# Mutating a nanobody against a pentacotripeptide-repeat region

The target is the pentacotripeptide-repeat region of a PRORP domain-containing protein from Papaver somniferum.

Target sequence: MEGRGISANIGMYSILICGYCKAGKLEDARKLFNEISSKGLAPDVVTYTTMIDGFLRRKMLSAANKLIIEMEEKGCLPDARTYDTIIKGFFIAKETDKALHYLVKMREKEFVPCDSVVSLLTNELKNL

Starting nanobody, numbered sequentially along the chain: QVQLQESGGGLVQSGGSLRLSCAASRNDFLPIIAGWYRQAPGNQRELVASIFSSGSTNYVDSVKGRFTISRDIAENTVYLQMNSLNPEDTAVYYCKGLYIIRRRLYGYWGKGTQVTVSS

The two are predicted to dock like this:
Amino acid sequence: MEGRGISANIGMYSILICGYCKAGKLEDARKLFNEISSKGLAPDVVTYTTMIDGFLRRKMLSAANKLIIEMEEKGCLPDARTYDTIIKGFFIAKETDKALHYLVKMREKEFVPCDSVVSLLTNELKNL
Amino acid sequence: QVQLQESGGGLVQSGGSLRLSCAASRNDFLPIIAGWYRQAPGNQRELVASIFSSGSTNYVDSVKGRFTISRDIAENTVYLQMNSLNPEDTAVYYCKGLYIIRRRLYGYWGKGTQVTVSS
């Protein structure tokens, strides 16, 4: 499979997408993400999470939400990292109701939130 | 609305232990995060320890290793086990819960319980 280049390695796509997102080249990241299906692959949890994180960091909330819905519709189940990414991103974007929606879902799945999500909620405890 | 009631305060000698309890008036509303605060005379109320709904805990440096926050989900009760107490721990202790109701956060305070540590 390695002999087929990028199309044979979903992990490589995730690394490249992450690199483009960090470099502020979100359109290049989108192009790579859209290329995955044309190569006979499907995005995995890591790839979806990376792309969602990229949209949320740029406050492209509608695009992020569409990917979250697509991820669930395609049967790619969000994991703890996915929930942490979504919750943190919506909190930072001041979309508290959306962040709380996913926090309730995370709790229902019995996932443990990461330190940064806990810190955000601890700060809310101090302020309310 | 949730009402919180602290108990377990009192007078204790330096080096002693106390266990504070914070019971909620309702068992059907669980907090997403709960905390213990304390307020010594002339000071501002400060967060001492917190516990997230997942069980994750956080402490201020002055109480690490001496205080333990815990909870009983079935009884909707939050505890603060205070060991190796010293006079600097003398304060009114308050519990606070943060609740998600209809996608909004609400904070509710207890009435407070006095802890006095004699030298």

All structures and binding effects described here are predicted by computation, and none has been measured.

## 1. I33L

It seems from the prediction that the I33L variant binds less strongly than the starting nanobody, which remains the reference. In CDR1, I33 rests against target T122 and L125, whereas the leucine variant has no reliable pose. The two side chains are equal in size, so the position of the branch probably matters to the fit.

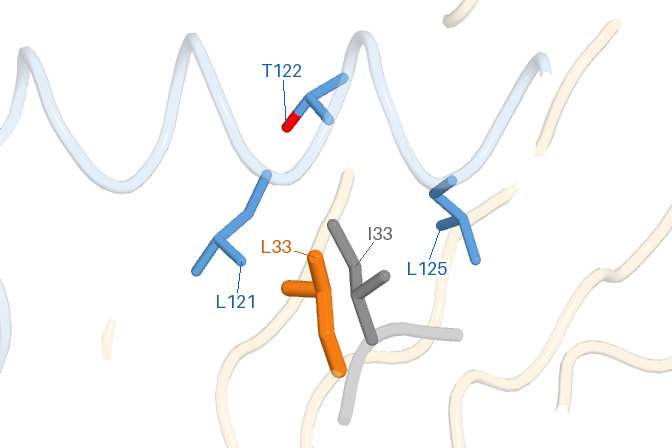
I33L, with the old side chain in gray, the new one in orange, and target L121, T122 and L125 in blue. In every panel, a dashed line is a polar contact in that particular model; the description keeps to bonds found in a majority of the models.

## 2. I32A+K96Y

The model suggests that I32A+K96Y leaves affinity lower than before. Binder I32 lies against target L103 and R107, while K96 in CDR3 hydrogen-bonds to the backbone of target L125 and L128. The variant cannot be placed with confidence. Alanine offers less packing surface and tyrosine lacks the lysine's ammonium group, so either mutation could be responsible.

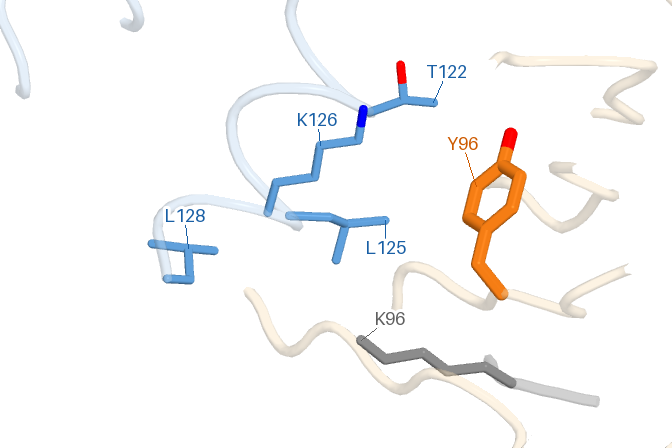
K96Y beside target T122, L125, K126 and L128.

## 3. R103G

With R103G on the binder, predicted affinity decreases relative to the reference. This CDR3 arginine touches target D97 and H101 and hydrogen-bonds to the histidine. With glycine, no dependable pose emerges, perhaps because the side chain is gone or because the loop becomes more flexible.

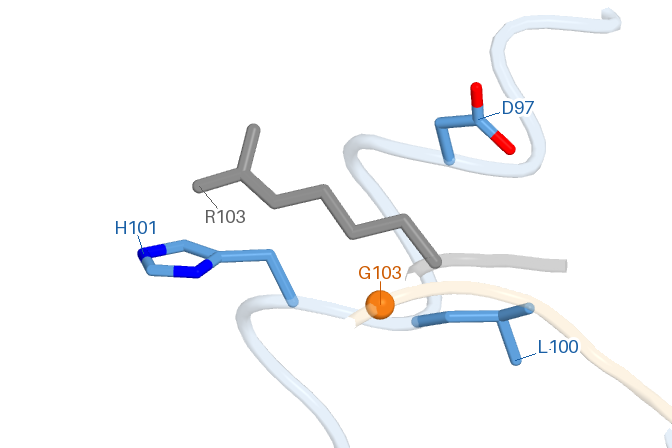
R103G near target D97, L100 and H101.

## 4. R103M

All told, the R103M variant is predicted to bind about as well as the reference, and it is not adopted. Methionine still leans on target H101 but gives up the hydrogen bond and the contact with target D97. Set beside glycine, this suggests that a long side chain matters more than its charge in this pose.

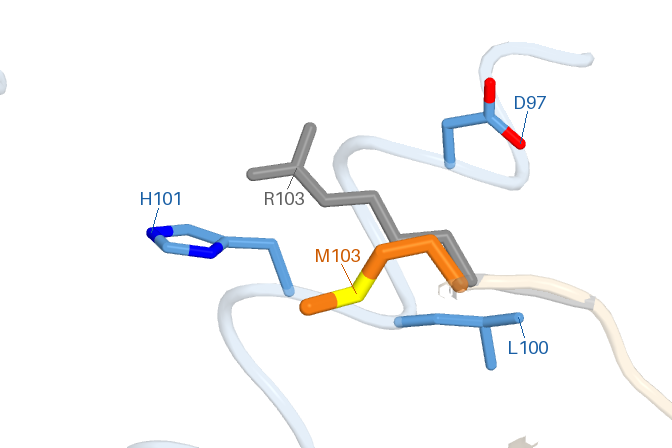
R103M near target D97, L100 and H101.

## 5. F52D+R104K

In the model, the F52D+R104K variant seems to bind less strongly than the reference. F52 in CDR2 sits against target L103, P113 and L121, while binder R104 only grazes target L100. The variant has no trustworthy pose. Putting a carboxylate on a nonpolar patch is the likelier cost, although the mutations are not tested separately.

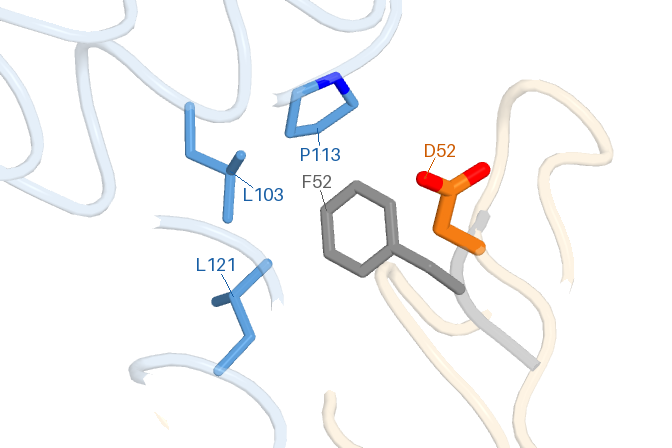
F52D with target L103, P113 and L121.

## 6. I32Y+R104K

The model suggests that I32Y+R104K raises affinity, and this design becomes the reference. Tyrosine keeps the isoleucine's contacts with target L103 and R107 and also reaches target V104. Elsewhere, binder K96 gains packing against target L128.

An aromatic ring can lie against both aliphatic residues and an arginine, which may suit this face of the helix. Binder K104, like the arginine before it, hardly meets target L100. The contacts thus point toward the tyrosine, but the gain belongs to the pair.

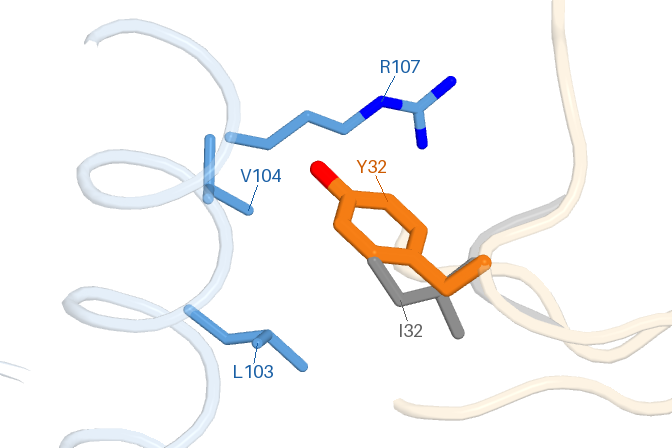
I32Y against target L103, V104 and R107.

## 7. S54G

With S54G on the binder, computed affinity increases, and the mutation joins the reference. Serine at this CDR2 position touches V112 in a target loop, whereas glycine makes no lasting contact. The contacts do not explain the gain, though glycine may let CDR2 adopt a less strained conformation.

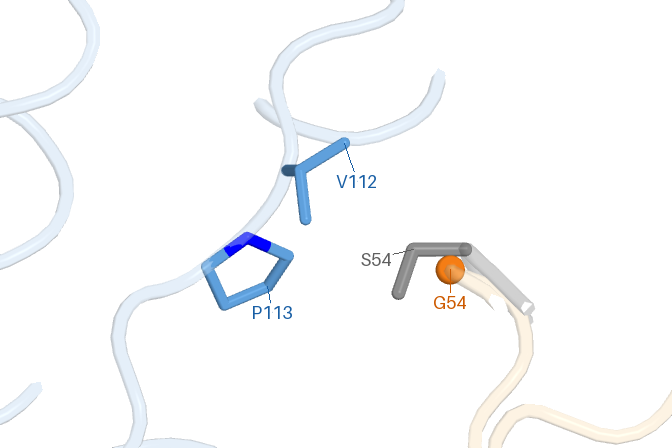
S54G near target V112 and P113.

## 8. L30D+Y32N

All told, the L30D+Y32N variant is predicted to bind much more weakly. In the reference, binder L30 only brushes target R107, while Y32 covers target L103, V104 and R107. The variant yields no convincing pose. Aspartate near an arginine might look attractive, but any benefit is plausibly outweighed by trading a broad ring for a small polar amide.

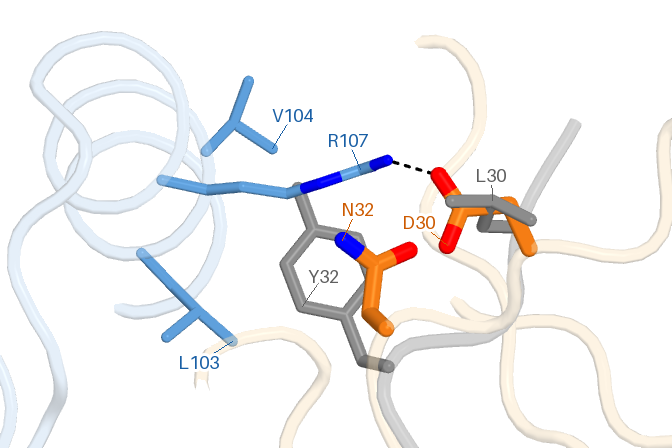
L30D+Y32N beside target L103, V104 and R107.

## 9. K96R

It seems from the prediction that the K96R variant binds far less strongly than the reference. Lysine packs against target L125 and L128 and hydrogen-bonds to their backbone, but arginine merely skims target T122 and L125. The pose moves: binder F52 gains target V112, while binder Y32 loses target V104 and binder I33 loses target T122 and L125.

Positive charge alone is apparently insufficient. A compact ammonium group may fit among the carbonyls at the end of the target helix in a way that a wide, flat guanidinium cannot.

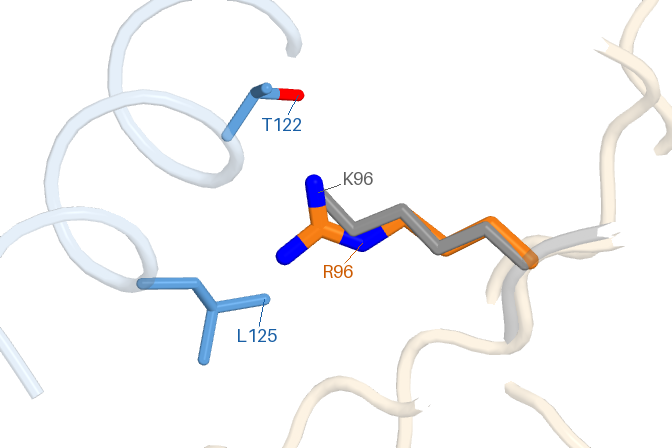
K96R with target T122 and L125, the old binder laid onto the new pose.

## 10. I100T

The model suggests that I100T leaves affinity higher than before, making this design the reference. The CDR3 isoleucine lies against target L100, L103 and V104, whereas threonine hydrogen-bonds to target R107 and the nanobody settles differently.

Binder Y32 and I33 now reach target L121, and the hydrogen bond from framework Y37 moves from the backbone of target L125 to that of K126. Binder Y32 loses target V104, and framework L47 loses target K126. The gain may therefore reflect the whole rearrangement as much as the new polar contact.

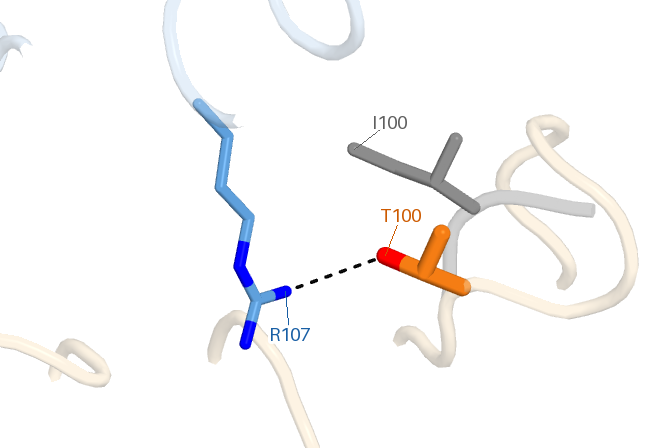
I100T with target R107, the old binder superimposed on the new pose.

## 11. T100I+R103G

With T100I+R103G on the binder, predicted affinity falls sharply relative to the reference. Isoleucine returns to target L100, L103 and V104, and the threonine's hydrogen bond to target R107 disappears. Binder R103, which in the reference now forms a salt bridge with target E108, becomes a glycine that scarcely reaches target D97 and L100.

The pose slides back toward the earlier arrangement, with binder Y37 again bonding to target L125 and binder Y32 leaving target L121. A new backbone hydrogen bond between binder L30 and target R107 does not appear to compensate. Designs 3 and 10 suggest that both mutations contribute to the loss.

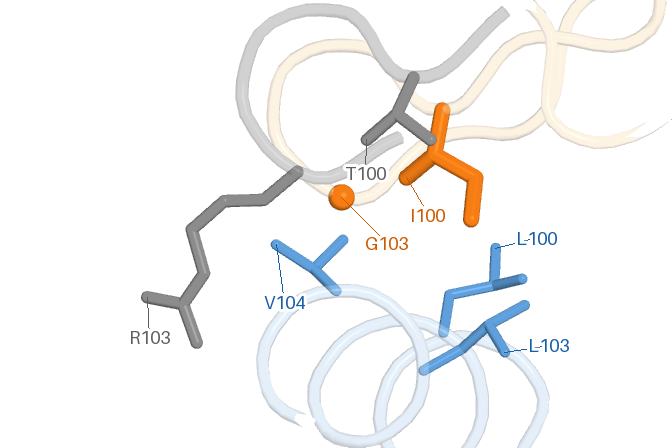
T100I+R103G with target L100, L103 and V104, the old binder laid onto the new pose.

## 12. Y32T+L98F

All told, the Y32T+L98F variant is expected to bind far more weakly. In the reference, binder Y32 contacts target L103, R107 and L121, and L98 in CDR3 meets target L128. No reliable pose is found for the variant. Threonine may be too short to span the tyrosine's site, phenylalanine may crowd the target's C-terminus, or both.

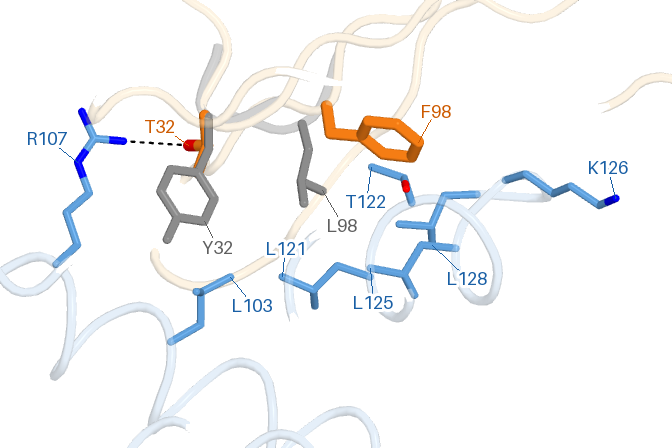
Y32T+L98F among target L103, R107, L121, T122, L125, K126 and L128.

## 13. G35N+T100E

In the model, the G35N+T100E variant seems to bind more strongly, and it becomes the reference. G35 in CDR1 hardly reaches target L125, but asparagine packs against it and hydrogen-bonds to the backbone of target T122. Binder E100 replaces the threonine's hydrogen bond to target R107 with packing and a salt bridge, although it lies near the like charge of target E108.

Binder L47 and S50 also gain contact with target T122, the serine adding a hydrogen bond, while binder I33 loses target L125. Both mutations supply plausibly useful chemistry, and their shares cannot be separated.

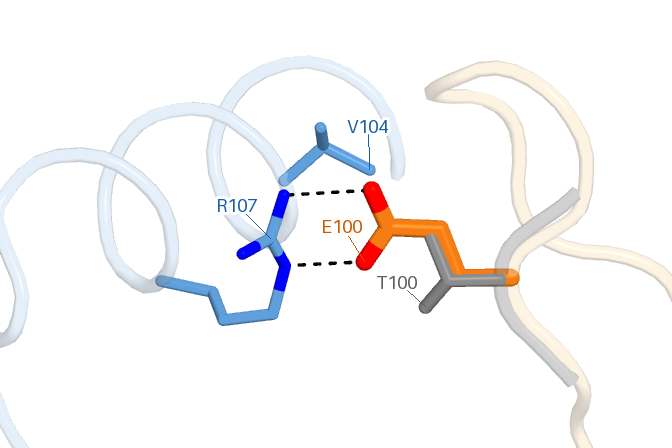
T100E beside target V104 and R107.

## 14. G107A

The model suggests that G107A leaves affinity about where it was, so the reference keeps its glycine. Alanine turns a glancing contact between CDR3 and target L128 into real packing. A methyl group against the target's terminal residue may bury too little surface to matter.

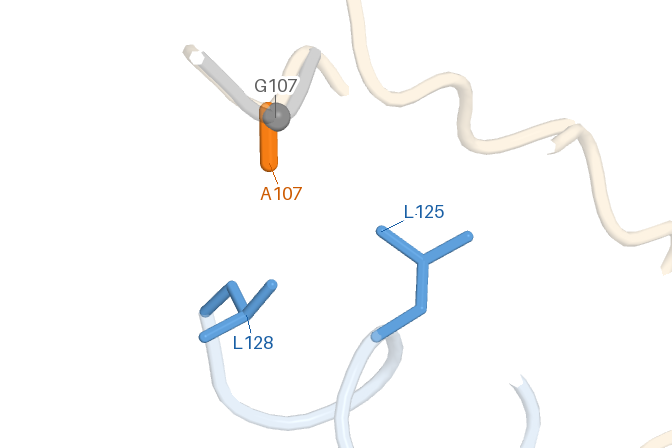
G107A near target L125 and L128.

## 15. Y32L+L105I

With Y32L+L105I on the binder, computed affinity decreases greatly relative to the reference. Binder L32 keeps target R107 but loses L103 and L121. In CDR3, I105 keeps target L100 and V104 but also loses L103. Binder S50 parts from target T122, and binder E100 moves its packing from target R107 to V104.

Both new residues are hydrophobic, yet neither reaches target L103. Reach and shape probably count here, though neither mutation is isolated.

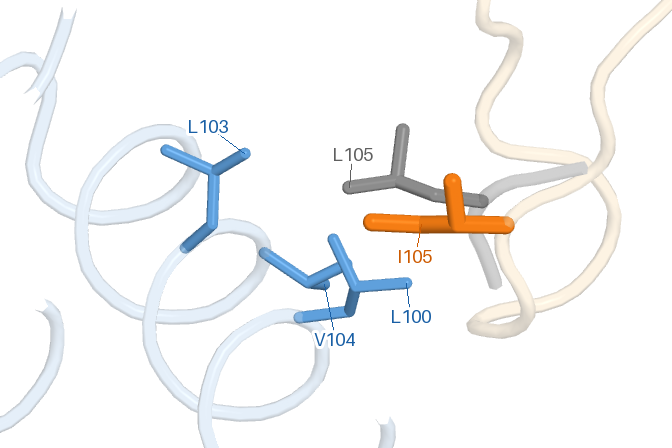
L105I against target L100, L103 and V104.

## 16. K96N

All told, the K96N variant is predicted to bind much more weakly. In the reference, the lysine hydrogen-bonds to the backbone of target L125, K126 and L128 and lies along L125. The variant has no dependable pose. Asparagine can donate hydrogen bonds, but it is neutral and probably too short to reach these carbonyls.

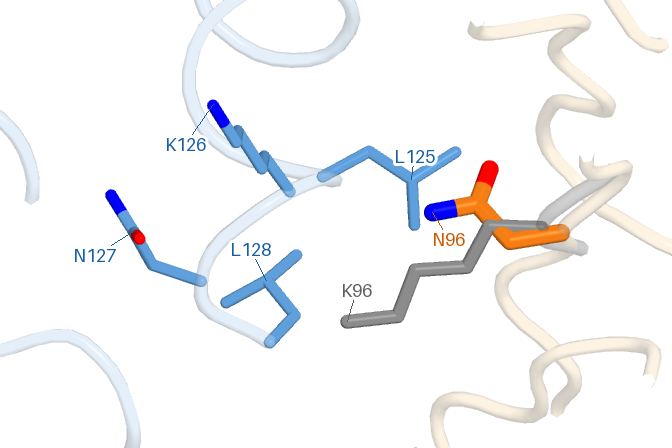
K96N with target L125, K126, N127 and L128, the variant laid onto the earlier design's pose.

## The best design and what the target favors

Design 13 is the best overall and is predicted to bind far more strongly than the starting nanobody. Relative to the start, it carries I32Y+G35N+S54G+I100E+R104K.

Final sequence: QVQLQESGGGLVQSGGSLRLSCAASRNDFLPYIANWYRQAPGNQRELVASIFSGGSTNYVDSVKGRFTISRDIAENTVYLQMNSLNPEDTAVYYCKGLYEIRRKLYGYWGKGTQVTVSS

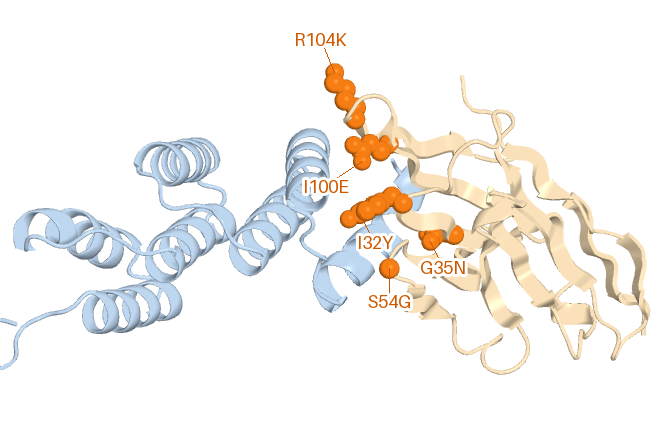
The whole final complex, with the target in pale blue, the binder in pale orange and the side chains that differ from the start as orange spheres.

At the target's C-terminal end, the predictions favor hydrogen-bond donors facing the backbone. Binder K96 has the strongest support, since arginine and asparagine each cause a large predicted loss on their own. Binder N35 and Y37 add bonds to the backbone of target T122 and K126, respectively, and binder S50 also bonds to T122.

Across the target's nonpolar helical surface, the predictions favor well-fitted hydrophobic side chains. Binder Y32 spans target L103, R107 and L121, and binder L105 covers target L100, L103 and V104. Binder I33, F52 and L98 extend the packing, though of these positions only 33 is tested alone. Near target R107 and E108, the preference turns polar: threonine or glutamate at binder position 100 engages R107, and binder R103 pairs with E108. Glycine is preferred to serine at binder position 54, for reasons the contacts leave open.

The predictions argue against replacing binder K96, putting a smaller residue at 32, placing an acid at 52 or cutting 103 back to glycine, with the evidence at 32 and 52 coming from paired mutations. They also counsel care with conservative swaps, since both I33L and K96R lower modelled affinity.